Side-chain changes in a minibinder designed against ribonuclease VapC

The target is ribonuclease VapC from Gemmatimonadota, possibly a single domain of it: MIPAGTPILLDTNILIYLARGGAASERLEARFGLRSRPLTPWISVVTVGEMLAFAERNSWGRRRVDAMQQLISELVVVDIRTDAVLHAYAAVDTHMTRAGTRMDQQNDVWIAATASAMGAVLLTTDRDFDPLHPTHLKREWIDPQSLS

The starting binder is a 94-residue minibinder: QKERRKELRRFKRRLEKEGKKKFKRLAKKLKESDFVDEEKKEKLLKEFKNDFEEIMKPFIKLVVNTSGSPEDVYEIFLKALEKMFKRILRKRKQ

Folding the sequences together gives this model.
Amino acid sequence: MIPAGTPILLDTNILIYLARGGAASERLEARFGLRSRPLTPWISVVTVGEMLAFAERNSWGRRRVDAMQQLISELVVVDIRTDAVLHAYAAVDTHMTRAGTRMDQQNDVWIAATASAMGAVLLTTDRDFDPLHPTHLKREWIDPQSLS
Amino acid sequence: QKERRKELRRFKRRLEKEGKKKFKRLAKKLKESDFVDEEKKEKLLKEFKNDFEEIMKPFIKLVVNTSGSPEDVYEIFLKALEKMFKRILRKRKQ
């Protein structure tokens, strides 16, 4: 289990599962206690942008958008402008470049930098973060099939 | 090195004091809110205090060990206290 004083940072796919609700959301809550933990989960500000774009691309109605906005309002949104995140971005980007690996999506570098800067455990369904674990980033990988 | 450790201990104490001050303000706001009954009020005040106490020292330790700007990371902790308060506040009428 992740210690109560350790922040959990959600990647965008995890947040989408939570926003949609249902079995996947219930399994995430049962496994991690995201709503019951003393320290509420965190997200990067870039994840907020990605959620808004996802809702638009999928033509979400008012009710679903309102539920998403309510969910985001319960989380701590971490801005990318802080020195800690900016320096972590440079470190993550440099590490990935030197290792000859690249993230397919640029926002993943910002999300990794946010988790790294804050000492948070990143919850993700994406293996793209594996090269950073555990040296630059602590992460808990979640098999998407375990959520069905 | 001795001067750096002394400065770090002072920084930790300052952060703890600031965090407790914020907690006390939020606890006062919670205490002044309307609850379904007095039993619920006492239960939620205790829950808020216990949640704060559970995370305060471990999170300060995390903040001072960050490689970036510890003050920027601590500001996020203060936002987290606000979210903790709001979560507890939403339960007051349930």

All structures and binding effects described here are predicted rather than measured, and they could be mistaken.

The first step combines T66→W, S69→W, K83→H and R87→L. In the binder, loop residues T66 and S69 have little contact with the target, while K83 and R87 in helix 3 hydrogen-bond to the backbone of target S73 and R37, respectively. There is reason to expect that these changes make binding much weaker, and the starting design remains the current lead. The variant cannot be placed reliably on the target. Losing two long hydrogen-bond donors may matter, but so may the added tryptophans.

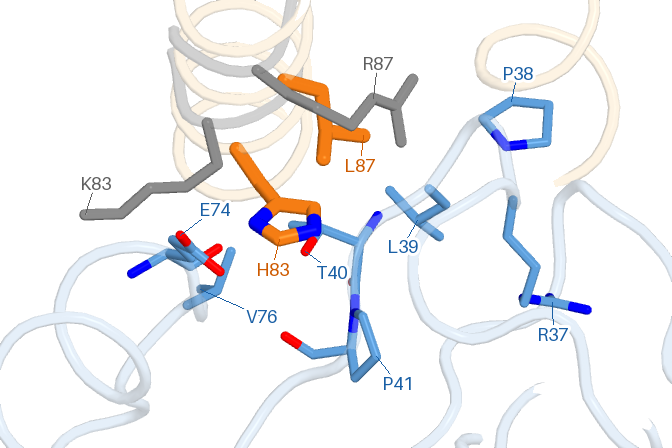
K83→H and R87→L superposed on the starting pose near target R37, P38, T40 and V76, with old side chains gray, new ones orange and target residues blue. Dashes in these pictures mark polar contacts in a single prediction; some don't hold up in repeat predictions, and the text doesn't count them.

The next step, P58→S, replaces a helix 2 proline that only grazes target G5. Scoring places its predicted binding above the current lead, and the change is kept. Serine hydrogen-bonds to the backbone of target G5, which proline's side chain cannot do. Removing a proline may also relieve strain in the helix.

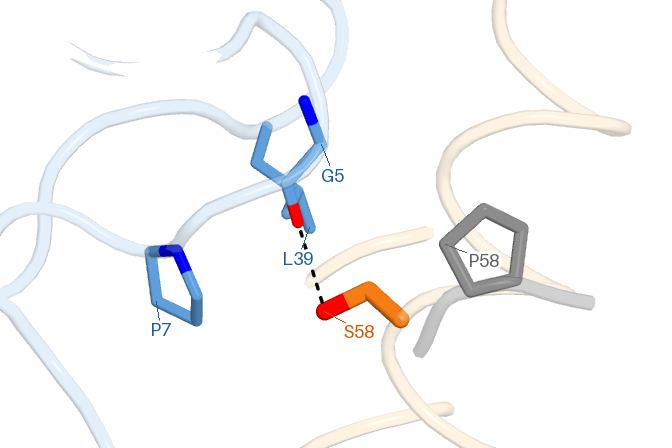
P58→S beside target G5, P7 and L39.

D72→L and I76→W follow, at helix 3 positions that rest on target T82 and on target W42 and M118, respectively. The pair is flagged as probably far looser than the current lead and is dropped. The binder adopts another pose, with L72 making no consistent contact and W76 lying against target V76. Tryptophan may be too large for the site isoleucine fills, although the two changes cannot be separated.

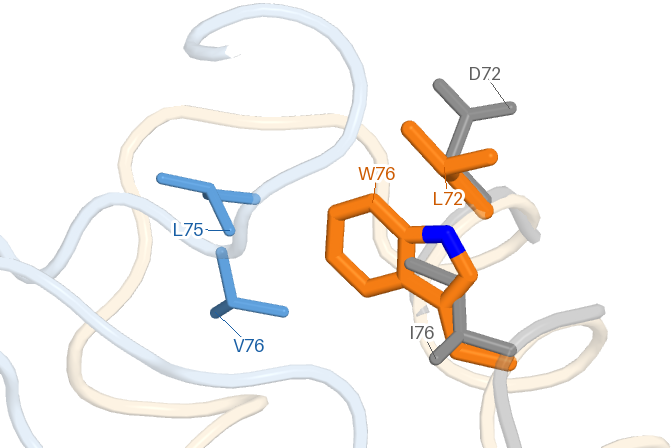
D72→L and I76→W near target L75 and V76, with the earlier binder superposed on the variant's pose.

G68→V alters a loop glycine that lies just within reach of target A84. In complex with the target, this is predicted to be an affinity-enhancing change, and it is carried forward. Valine sits against target A84 and M118, probably burying a nonpolar patch that glycine leaves uncovered.

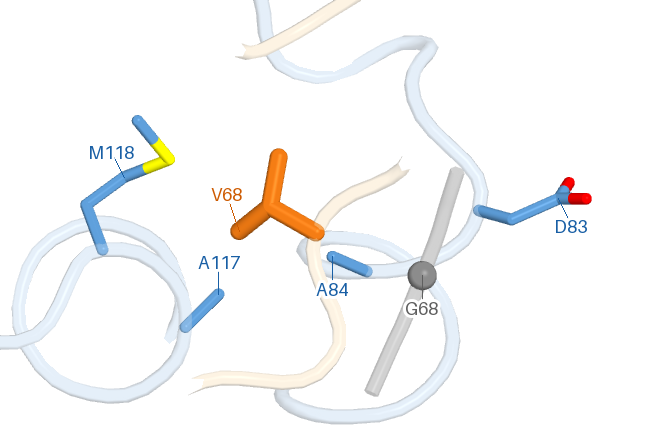
G68→V beside target D83, A84, A117 and M118.

The fifth step pairs E54→I with R87→M. Binder E54 leans on target P38, and R87 hydrogen-bonds to target T40 and the backbone of R37 and P38. The pair is expected to weaken binding greatly, so neither change is kept. I54 now meets target G5 and T6, M87 touches P38 without hydrogen bonding, and binder K79 loses its bond to target V77. The missing arginine bonds are a plausible cause, though this step does not isolate them.

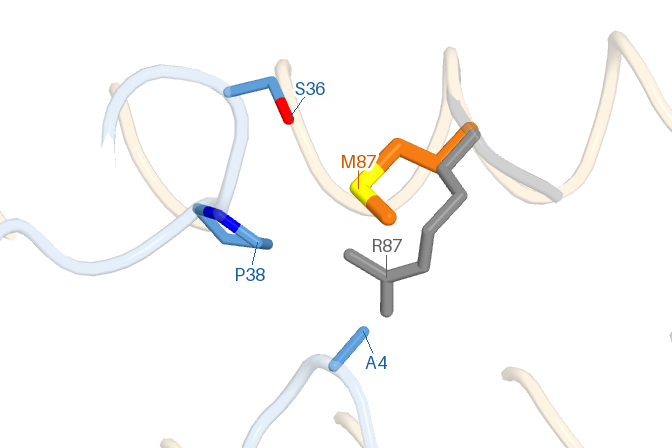
R87→M near target A4, S36 and P38, with the earlier binder superposed on the variant's pose.

I55→V and M84→L come next. Binder I55 covers target P38 and L39, while M84 only brushes target P38 and T40. Scoring ranks the variant above the current lead in predicted binding, and both changes are retained. The new side chains make the same contacts as the old. Elsewhere, binder L62 gains contact with target W42 and M118, and binder T66 with M118, while R87 gives up its bonds to target P38 and T40. A small resettling of the helices may explain the gain.

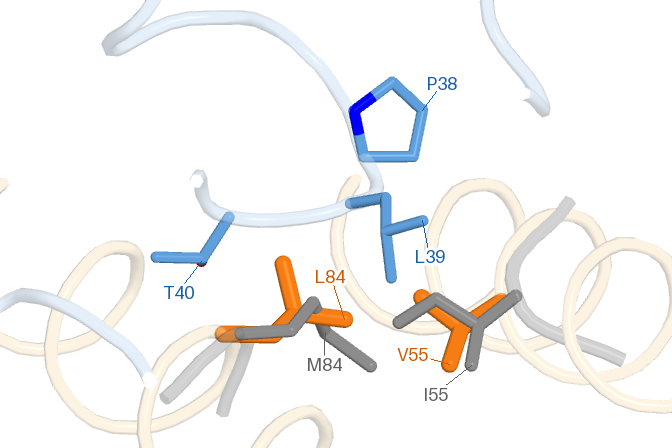
I55→V and M84→L beside target P38, L39 and T40.

The seventh step makes D72→N, I76→R, A80→I and L84→K, all in helix 3. Binder D72 touches target T82, I76 lies on target W42 and M118, and A80 and L84 lightly skirt the surface around target L39 and T40. The set is flagged as probably binding much more loosely and is discarded. No dependable pose emerges. Placing two positive charges against a largely nonpolar surface is likely costly, although no single change can be blamed.

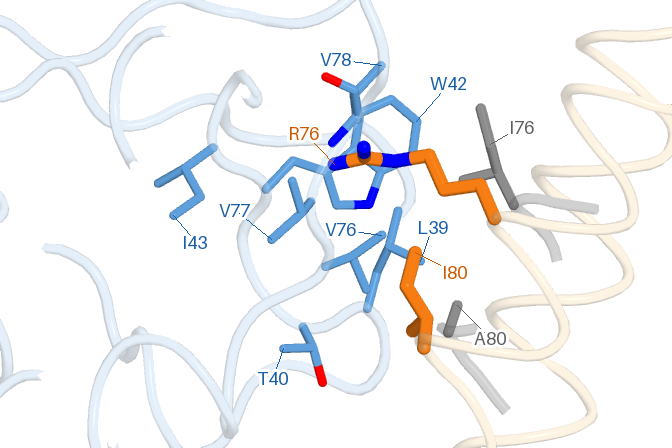
I76→R and A80→I superposed on the earlier pose near target L39, T40, W42 and V76.

D51→N, V55→S, L62→R and L84→N are then tried together. Binder D51, V55 and L84 gather around target P38, and L62 rests on target W42 and M118. For the complex, the combination is predicted to be strongly affinity-reducing, and the current lead stands. R62 and N84 gain hydrogen bonds to the backbone of target M118 and P38, but R62 leaves W42 and S55 scarcely reaches target L39. The new bonds apparently do not repay the lost hydrophobic contact.

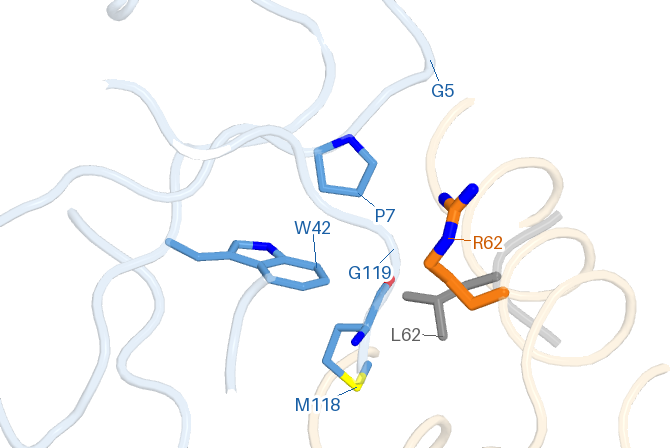
L62→R among target P7, W42, M118 and G119.

The ninth step introduces E54→L, F59→W, K79→H and K83→E. Binder E54 touches target P38, F59 sits on target L39 and W42, and the two lysines hydrogen-bond to the backbone of target V77 and S73. There is reason to expect far weaker binding, and the changes are set aside. The variant finds no trustworthy position on the target. Glutamate at 83 would be ill suited to backbone carbonyls and to nearby target E74, but the other changes may contribute.

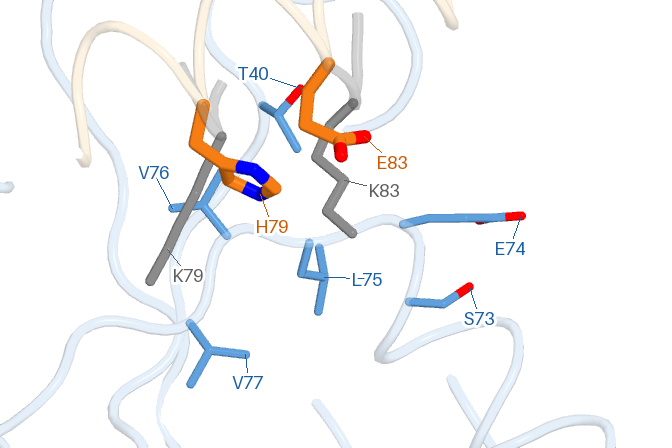
K79→H and K83→E near target S73, E74, V76 and V77.

R87→M is next made alone, removing an arginine that now hydrogen-bonds to the backbone of target R35 and R37. Scoring puts its predicted binding far below the current lead, which is retained. The pose shifts, and methionine lies against target A4 and P38. Its side chain cannot donate hydrogen bonds, which suggests that a polar anchor on this target loop helps hold the binder in position.

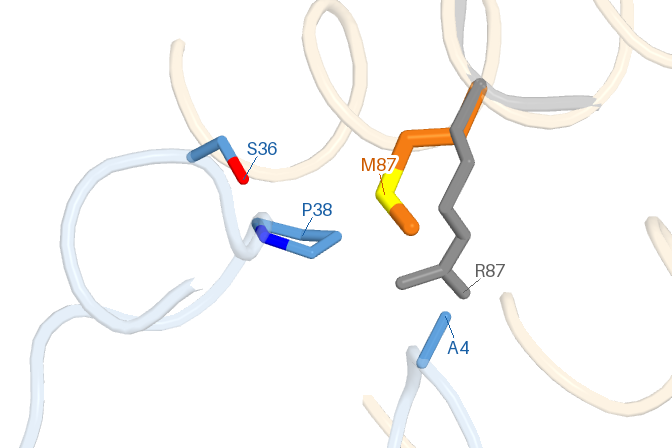
R87→M beside target A4, S36 and P38, with the earlier binder superposed on the variant's pose.

F59→Y adds a hydroxyl to the helix 2 ring that contacts target L39 and W42. It is flagged as probably much looser in binding and is not adopted. The binder again moves, and tyrosine keeps target L39 but loses W42. This nonpolar site seems to offer the hydroxyl neither room nor a partner.

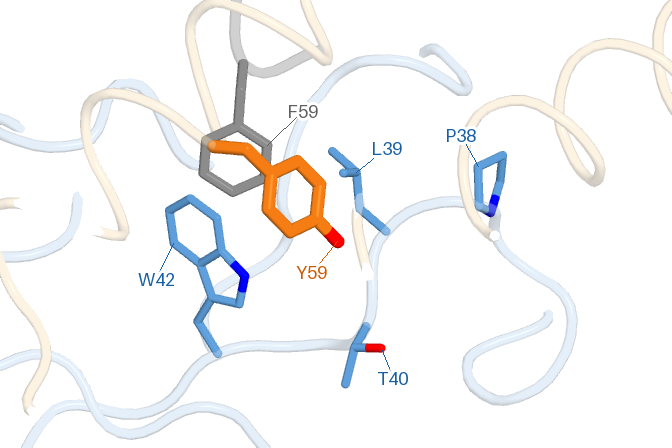
F59→Y among target P38, L39, T40 and W42.

The twelfth step combines E54→I, V55→E, L62→I and K79→Q. Binder E54 and V55 meet the target at P38 and L39, L62 covers target W42 and M118, and K79 lies along target V76 while bonding to the V77 backbone. The combination is predicted to enhance affinity and becomes the current lead. I54 spans target P38 and L39, E55 touches only L39, and I62 and Q79 preserve the earlier contacts. Binder K83 and R87 gain bonds to the backbone of target L75 and P38, though R87 loses its bond to R35. Shifting the hydrophobic side chain from 55 to 54 may suit this surface, but the credit belongs to the set. This result also points to R87→M as the likelier liability in the fifth step.

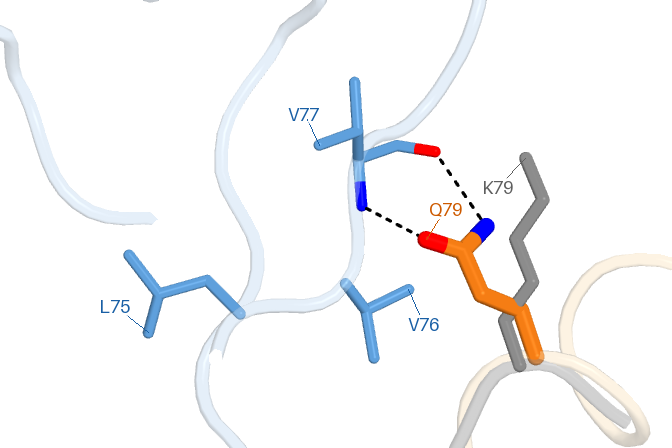
K79→Q beside target L75, V76 and V77.

E55→W then replaces the glutamate lying against target L39. The change is expected to weaken binding and is not kept. Tryptophan contacts target P38, L39 and T40 and hydrogen-bonds to the P38 backbone. These added contacts do not explain the decline, though the ring's bulk may be hard to accommodate.

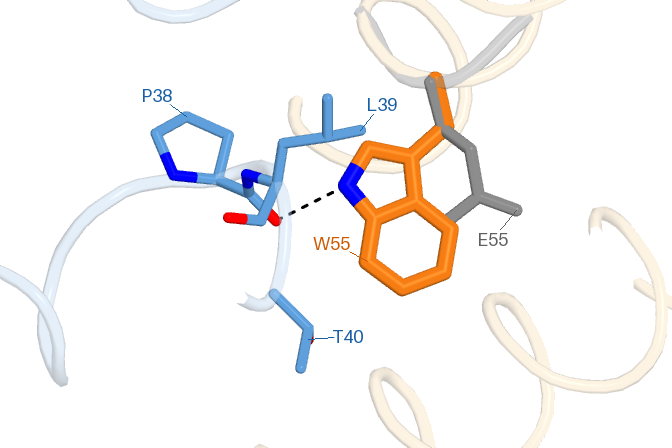
E55→W beside target P38, L39 and T40.

Q79→V shortens a side chain that rests on target V76 and bonds to the V77 backbone. Scoring places its predicted binding about level with the current lead, which stays unchanged. Valine keeps the V76 contact, while the V77 bond disappears along with that between binder K83 and target L75. These bonds may contribute little, or valine's nonpolar contact may offset their loss.

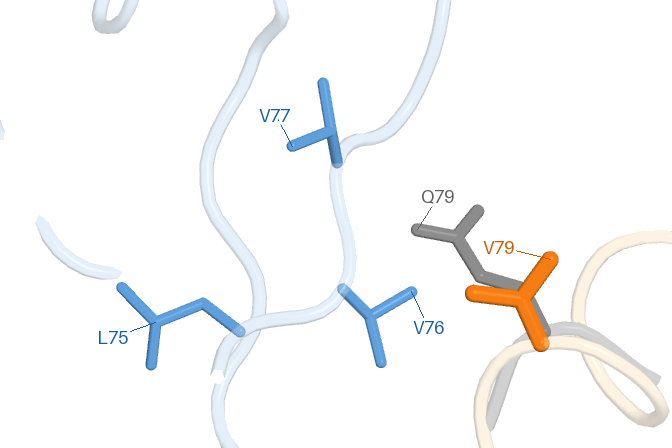
Q79→V beside target L75, V76 and V77.

R87→K exchanges the arginine, now bonded to target R37, P38 and T40, for another long cation. It is flagged as probably indistinguishable in binding from the current lead, so arginine stays. Lysine keeps only the bond to the target R37 backbone. Compared with methionine, this suggests that one positively charged donor reaching the loop is sufficient.

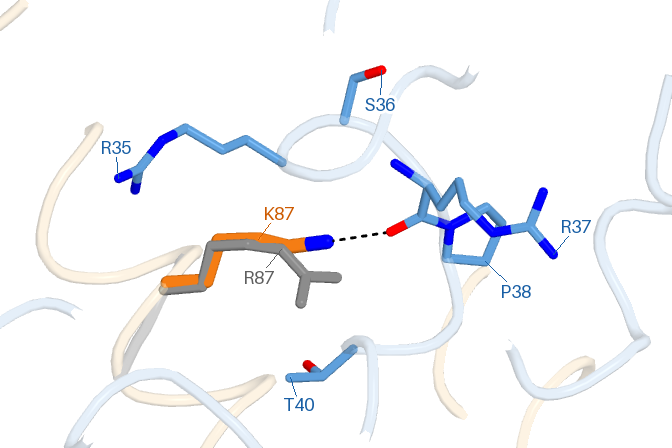
R87→K near target R35, R37, P38 and T40.

The best design comes from the twelfth step and differs from the start by E54→I, I55→E, P58→S, L62→I, G68→V, K79→Q and M84→L. Its interface is modelled with confidence, and its predicted binding is far better than that of the starting binder.

Its sequence is: QKERRKELRRFKRRLEKEGKKKFKRLAKKLKESDFVDEEKKEKLLKEFKNDFEIEMKSFIKIVVNTSVSPEDVYEIFLQALEKLFKRILRKRKQ

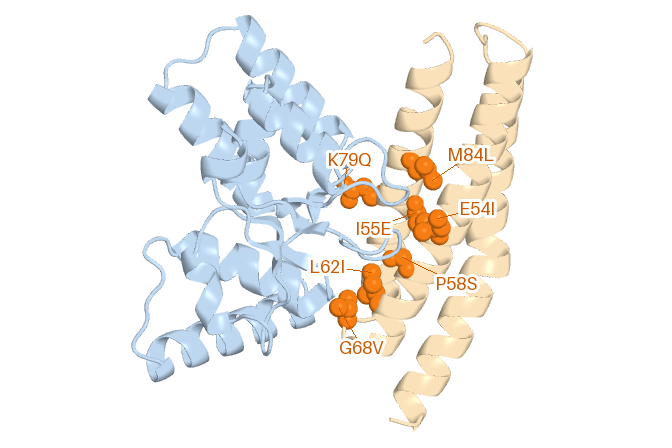
The final complex, with the target pale blue, the binder pale orange and the side chains that differ from the start shown as orange spheres.

Against this target, the predictions favor a hydrophobic center flanked by hydrogen bonds to the target's backbone. Binder F59, I62 and I76 cover target W42 and M118, V68 extends that cover to target A84, and I54 lies over target P38 and L39. Around them, the favored designs have serine at 58 for target G5, lysine at 83 for target S73 and L75, and arginine or lysine at 87 for target R37. Binder R90 forms a salt bridge with target E74, although its importance is untested, and position 79 accepts either glutamine or valine. The predictions disfavor tyrosine at 59, tryptophan at 55 and methionine at 87. Less certainly, because the evidence comes from combined changes, they also argue against arginine at 62, arginine or tryptophan at 76, and replacing the lysine at 83.